How does a binder hold a surface that mixes exposed backbone, greasy patches and charged side chains? The target, a putative transcriptional regulator from Actinomycetota, offers a strand to pair with, beside helices where alanines lie among glutamates and arginines. Covering that surface displaces water, so buried polar groups need new partners. Every structure here, and every gain, loss or tie, is a computational estimate.

Target sequence: MAKRMWTIRTGGDLGASVAEIRQLSGHTQAQLADEAAISRDYLAKLESGRSTKVLEHLLRLLRRMGATITVSFEEPDGTP

Starting nanobody, the first baseline: QVQLQESGGGLVQSGGSLRLSCAASRNLSKDFVIGWYRQAPGNQRELVASITYGGLTGYVDSVKGRFTISRDIAENTVYLQMNSLNPEDTAVYYCKGYDLYVDDSPNYWGKGTQVTVSS

Here is the predicted structure of the unmutated complex.
Amino acid sequence: MAKRMWTIRTGGDLGASVAEIRQLSGHTQAQLADEAAISRDYLAKLESGRSTKVLEHLLRLLRRMGATITVSFEEPDGTP
Amino acid sequence: QVQLQESGGGLVQSGGSLRLSCAASRNLSKDFVIGWYRQAPGNQRELVASITYGGLTGYVDSVKGRFTISRDIAENTVYLQMNSLNPEDTAVYYCKGYDLYVDDSPNYWGKGTQVTVSS
């Protein structure tokens, strides 16, 4: 079972990590949006990097203080 | 359609380094993600590292700190710098590309490059 880790610098990075994790887990945008109770169009906007100023400022503040922000994902085991 | 071509594989001693390249046949859109995968004999193909157009990189735990993925947008090429190699890194390494935001994006695979790490 492999753990994947992304270092997040911006809100765009966060959105892209969601999209990549969704693809790794075999979900379409429609499936993930349905599970999250949001519209597919809204999920598409989130994944493409549309973020709020608050999120961008928080990420910048953490990075300037020397924090490393990561997203980690354990892929489901492709057991025998 | 996108054609991906890997290069840079070979035989290397344990502790050594290799740099793999994945060249794309045309300019890639800002939506395109390139990932490196590897497959050892008897195993499933596993994701090793990925990079988006915006520069987001991801790594599997087993290579973090040893491998570095990067891209040269002008050359439409993605690199995988592999340091501190050990025999467990022996595999065929494949470059994969896809459009990040398209649900049924075709997966574009290279034909693979062999990496062999001797003890």

Numbering runs sequentially along each chain, without an antibody scheme. The binder's CDR2 and nearby framework follow the target strand and reach a helix, while CDR3 lies against the helices.

## T52R and Y101D

Does a variant with T52R and Y101D bind more tightly or more loosely than the baseline? More loosely, the prediction says.

In CDR2, T52 only grazes target A16 and E20. In CDR3, Y101 rests on target A19, E47 and S48 and hydrogen-bonds to the E47 backbone. The variant has no reliable pose. Replacing a ring with an acid near a glutamate could be costly, but the two changes cannot be separated.

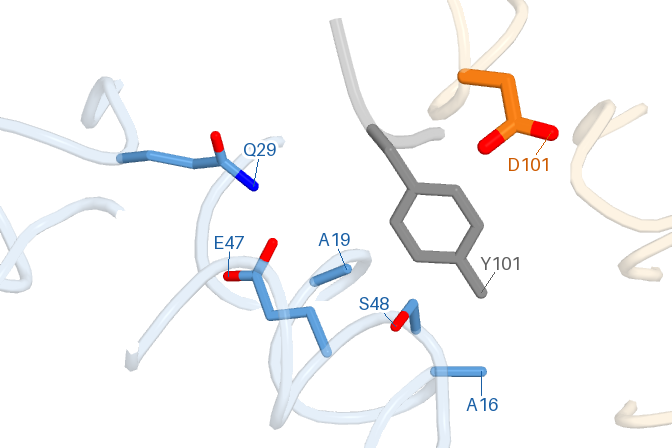
Y101D, laid onto the earlier design's pose near target A19, E47 and S48, with the old side chain gray, the new one orange and target residues blue. Here and below, any dashes link polar atoms that lie close in one sampled model; the text counts only contacts that most of the models share.

## V102I

Does V102I gain or lose affinity? Neither: predicted affinity is about the same.

Both side chains merely brush target Q23 from CDR3, so the extra carbon apparently finds nothing to fill. V102 stays.

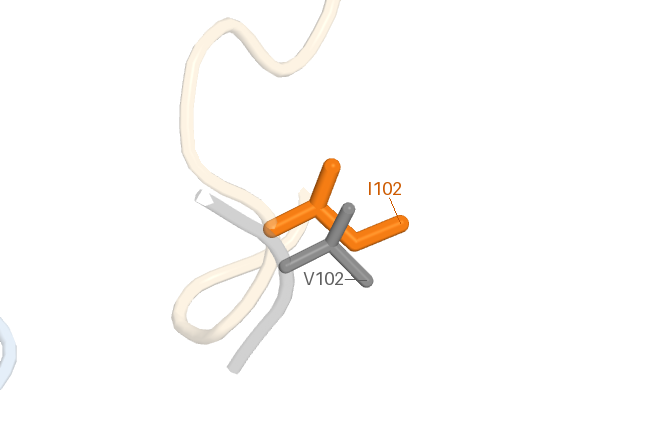
V102I, with no target residue close enough to draw.

## G58M and D99E

With G58M and D99E, is the complex more or less stable? More stable, as modelled.

In CDR2, G58 offers only a backbone hydrogen bond to target R4, whereas methionine lies against R4, M5 and W6. Binder T57 gains a backbone pairing with target T7, although binder Q44 loses its bond to target G78, and binder D103 its packing on target Q29. CDR3 position 99 skims target Q23 with either acid. The new packing is a plausible cause, but this pair alone cannot establish it. Both changes enter the baseline.

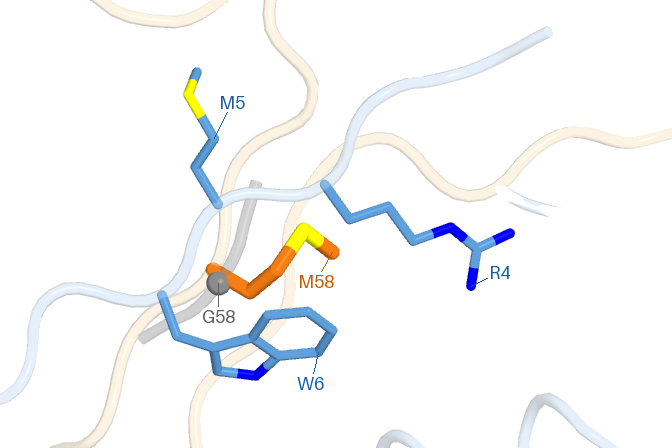
G58M beside target R4, M5 and W6.

## N107H

Is N107H a gain, a loss or neutral? A predicted gain.

Neither side chain at this CDR3 position touches the target steadily, so the contacts leave the result unexplained. H107 is carried forward.

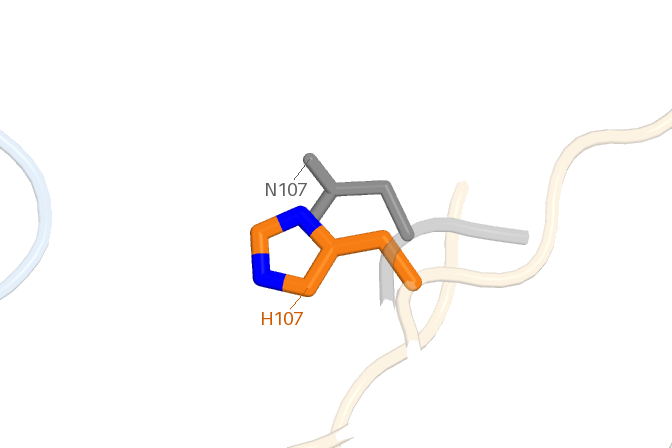
N107H, with no target residue near enough to show.

## L56F

Does L56F damage the interface? Yes, predicted binding suffers badly.

CDR2's L56 nestles among target W6, D13, A16 and S17. Phenylalanine keeps those neighbours and adds I8, but three hydrogen bonds disappear: binder S50 to target E20, binder T57 to target T7, and binder V102 to target Q23. The ring may wedge the partners apart, so touching more residues need not mean fitting better. L56 stays.

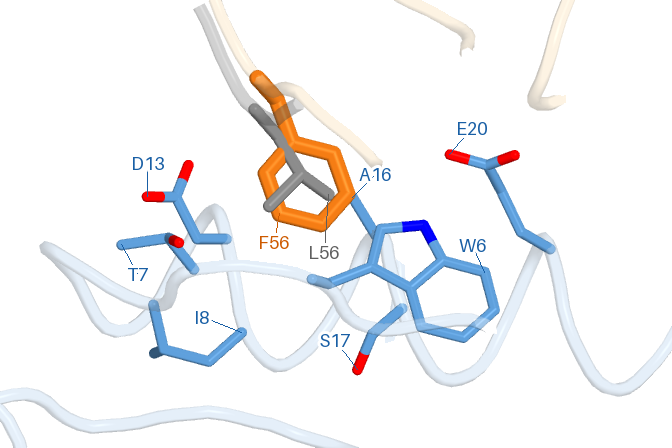
L56F among target W6, I8, D13, A16 and S17.

## L56W and Y59V

Do L56W and Y59V together tighten or loosen binding? They are predicted to loosen it greatly.

The baseline has leucine in that same hollow and CDR2's Y59 paired, backbone to backbone, with target M5. The variant cannot be placed with confidence. Tryptophan crowding the hollow would fit the phenylalanine result, though valine may share the blame.

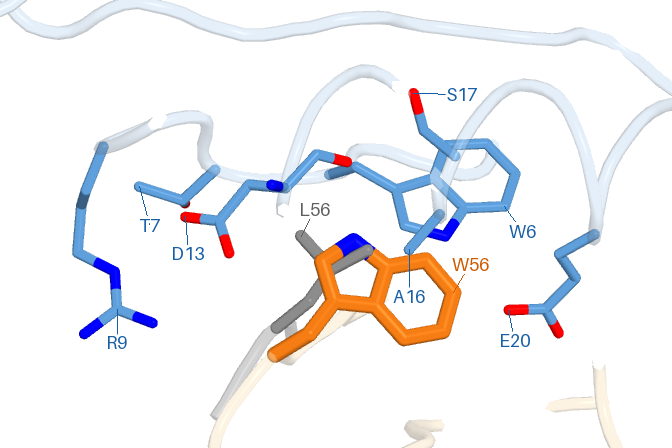
L56W with target W6, D13, A16 and S17.

## S50I

Does affinity rise or fall with S50I? It falls steeply in the prediction.

The hydroxyl of CDR2's S50 hydrogen-bonds to target E20; with isoleucine, no dependable pose emerges. A larger, nonpolar side chain probably crowds the carboxylate while denying it a partner.

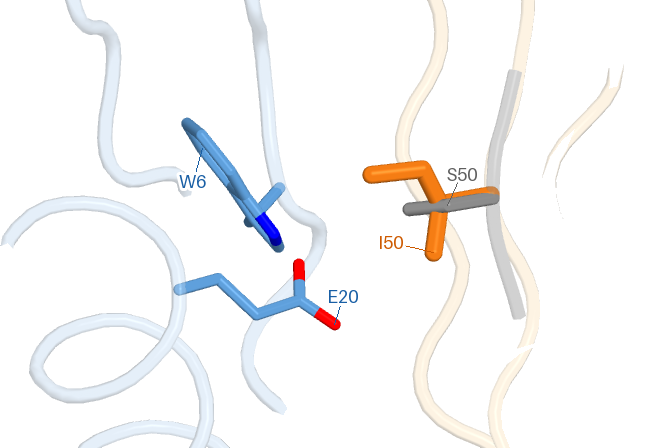
S50I near target W6 and E20.

## Y98F

Would Y98F make the complex more or less stable? It is computed to be about equally stable.

Either ring at this CDR3 position leans on target Q23, suggesting that the hydroxyl is dispensable. Binder Y101 loses its bond to the target E47 backbone without evident cost. The baseline keeps Y98.

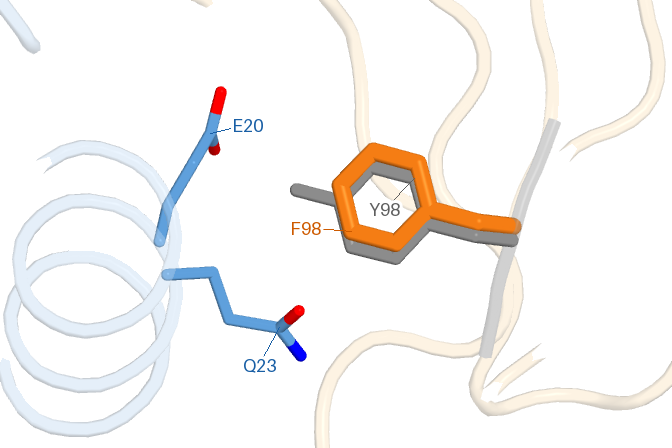
Y98F beside target E20 and Q23.

## L56E and Y101N

Where do L56E and Y101N belong: gain, loss or neutral? They make a large predicted loss.

L56 fills the hollow by target W6, and Y101 covers target A16, A19, E47 and S48. With both replaced, no convincing pose remains. Two packing groups become polar at once, and the glutamate could also repel target D13.

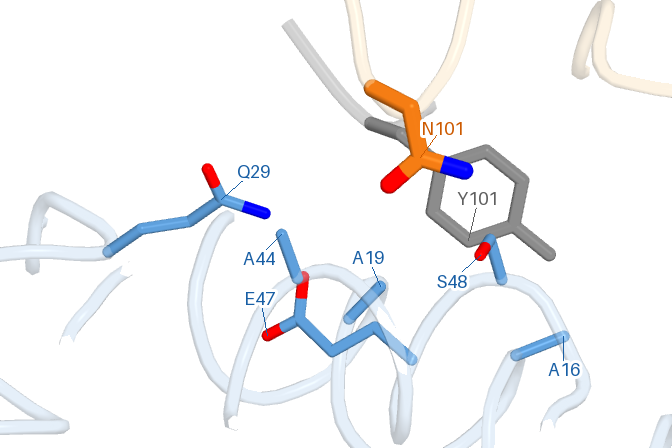
Y101N, laid onto the earlier design's pose near target A16, A19, E47 and S48.

## Y101S

Does Y101S harm the interface? Yes, binding is expected to suffer.

Serine gives up the tyrosine's packing and hydrogen bond, and only brushes target Q29. Binder V102 also loses its backbone bond to target Q23. The broad ring seems both to cover the alanine patch and to steady CDR3, so it stays.

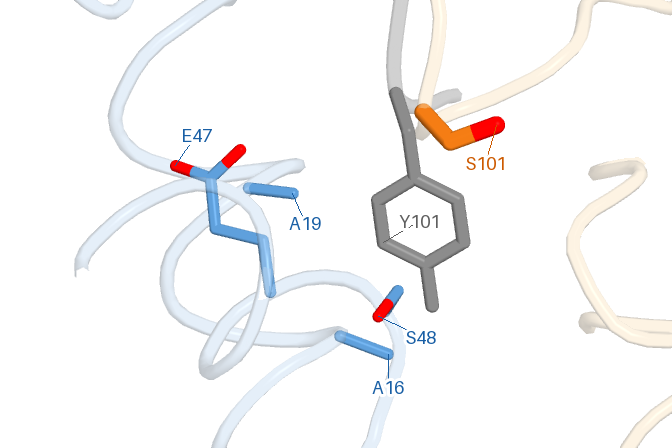
Y101S with target A16, A19, E47 and S48.

## S50E and D103S

Is binding tighter or looser with S50E and D103S? Looser, as computed.

E50 puts a negative charge beside target E20, where serine donated a hydrogen bond. In CDR3, D103 forms a salt bridge with target R22, packs against T28 and bonds to the Q29 backbone; serine makes no lasting contact. Binder Y98 and V102 also lose their hold on target Q23. Repulsion and the missing salt bridge are both reasonable suspects.

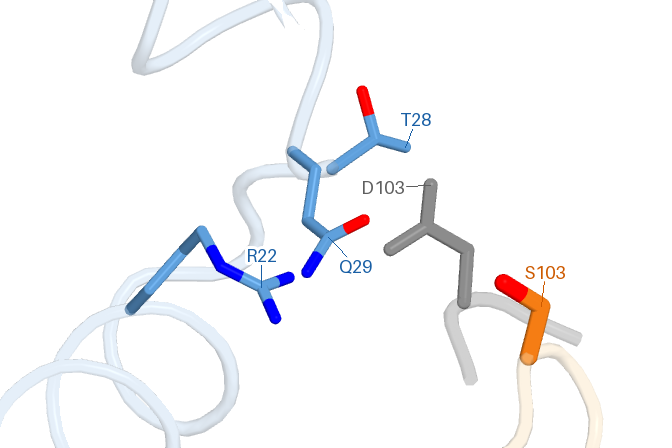
D103S near target R22, T28 and Q29.

## Y101N

Does Y101N by itself gain or lose affinity? It is predicted to lose affinity.

Asparagine only grazes target A19, E47 and S48, which tyrosine covered. Binder K30 gains a bond to the target S48 backbone, but binder V102 and D103 lose theirs to target Q23 and Q29. As with serine, a small polar group appears unable to replace the ring.

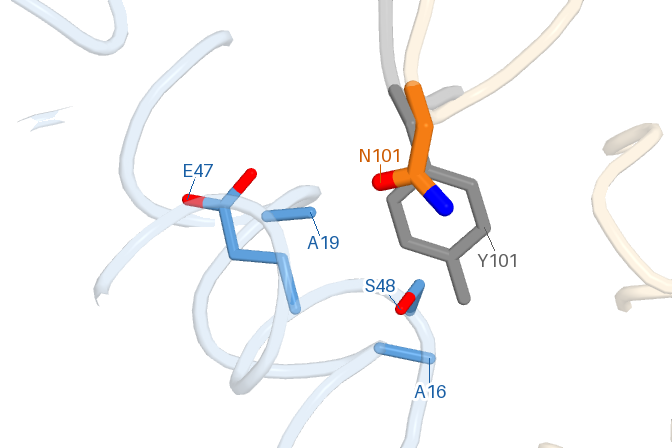
Y101N beside target A16, A19, E47 and S48.

## Y101N and H107D

What do Y101N and H107D together do to stability? The modelled complex is much less stable.

N101 trades the ring's contacts for a light touch on target Q29, and binder L100 and V102 lose their backbone bonds to target Q23. Since Y101N alone costs less, H107D seems to add harm. Position 107 has no steady contact before or after, so any effect through charge or loop shape is conjecture.

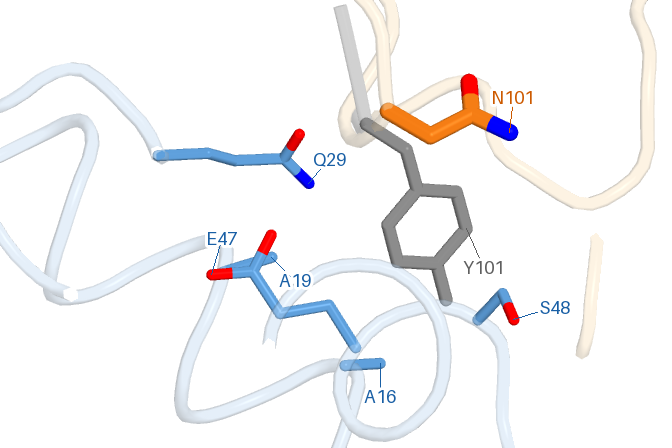
Y101N with target A16, A19, Q29, E47 and S48.

## M58G

Is reverting with M58G a gain, a loss or neutral? A predicted loss.

Packing against target R4, M5 and W6 dwindles to slight contact with the latter two, and binder T57 no longer pairs with target T7. Because E99 remains, this variant isolates methionine's value. Its flexible, nonpolar chain probably covers the strand while restraining a backbone that glycine leaves loose. M58 stays.

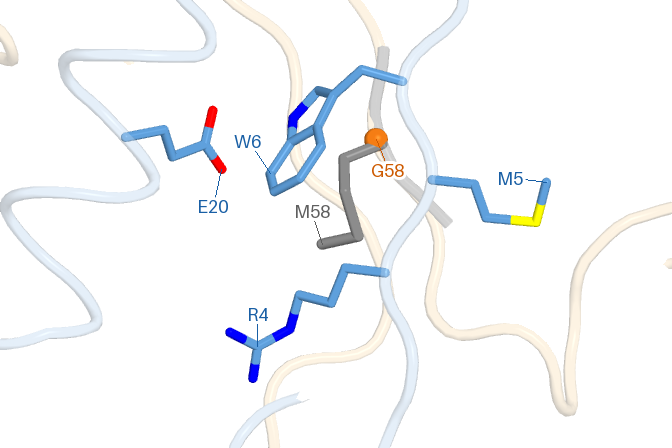
M58G near target R4, M5 and W6.

## S50L

Does S50L hurt the interface? Yes, severely, according to the prediction.

Leucine cannot supply serine's hydrogen bond to target E20, and the pose becomes uncertain. With two differently branched side chains faring alike, the likely trouble is nonpolar bulk beside a charge.

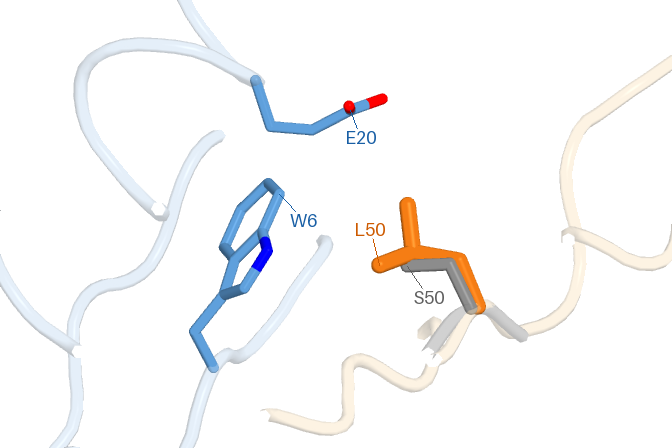
S50L beside target W6 and E20.

## D31N

Does the D31N variant bind more tightly or more loosely? More tightly, in the model.

This CDR1 position has no steady target contact as either acid or amide. Elsewhere, binder Y101 exchanges its bond to the target E47 backbone for one from its own backbone to target Q29. Removing a negative charge may help indirectly, but the contacts do not settle why. N31 joins the baseline.

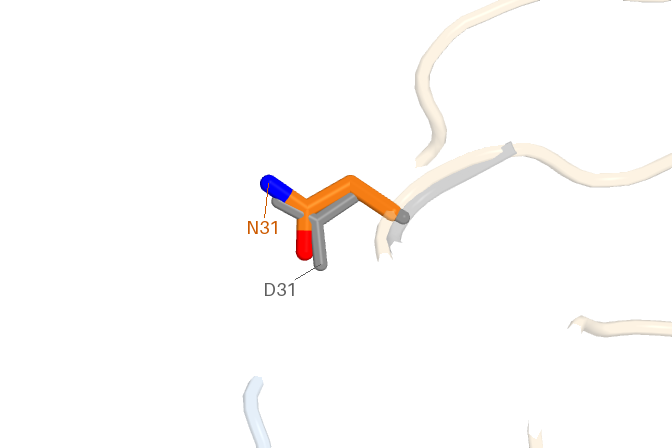
D31N, with no target residue within drawing range.

## Y59M

Does Y59M raise or lower affinity? It lowers predicted affinity.

Both residues make the same backbone pairing with target M5, so that contact cannot explain the drop. The ring may help support the binder's own strand, and Y59 stays.

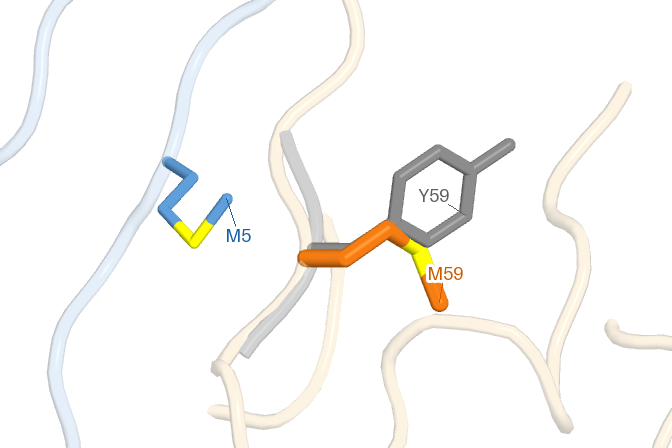
Y59M next to target M5.

## What the target wants

The best design carries D31N, G58M, D99E and N107H. It is predicted to bind far better than the start, with moderate confidence in its modelled interface.

Final sequence: QVQLQESGGGLVQSGGSLRLSCAASRNLSKNFVIGWYRQAPGNQRELVASITYGGLTMYVDSVKGRFTISRDIAENTVYLQMNSLNPEDTAVYYCKGYELYVDDSPHYWGKGTQVTVSS

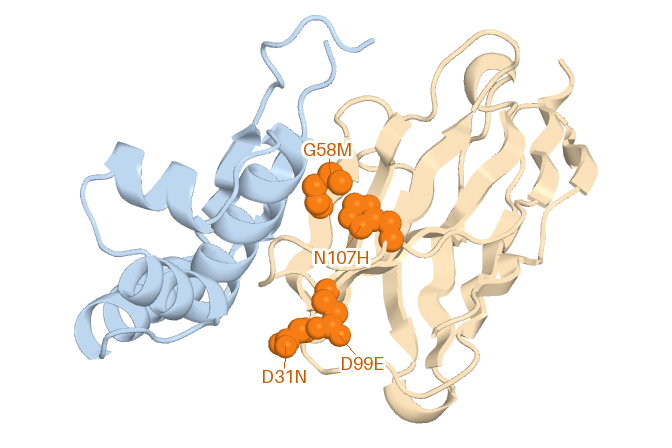
The final complex, target pale blue and binder pale orange, with side chains that differ from the start as orange spheres.

Along the target strand, the predictions favor backbone pairing through binder T57, Y59 and D61, with methionine at 58 covering target R4, M5 and W6, and tyrosine retained at 59. They favor a leucine-sized group at binder 56 and a small hydrogen-bond donor at 50, facing target E20.

On the helices, they favor a broad ring at binder 101 over target A16 and A19, alongside binder L100, which is never varied. Binder D103 pairs with target R22, though it is never tested alone. Binder 98 accepts tyrosine or phenylalanine, and 102 valine or isoleucine. Away from direct contact, N31 and H107 are preferred for unclear reasons.

The predictions argue against nonpolar bulk at binder 50, aromatic rings at 56, glycine at 58 and small polar groups at 101. Acids at 50, 56, 101 and 107 also look unwise, although each is tested only alongside another change.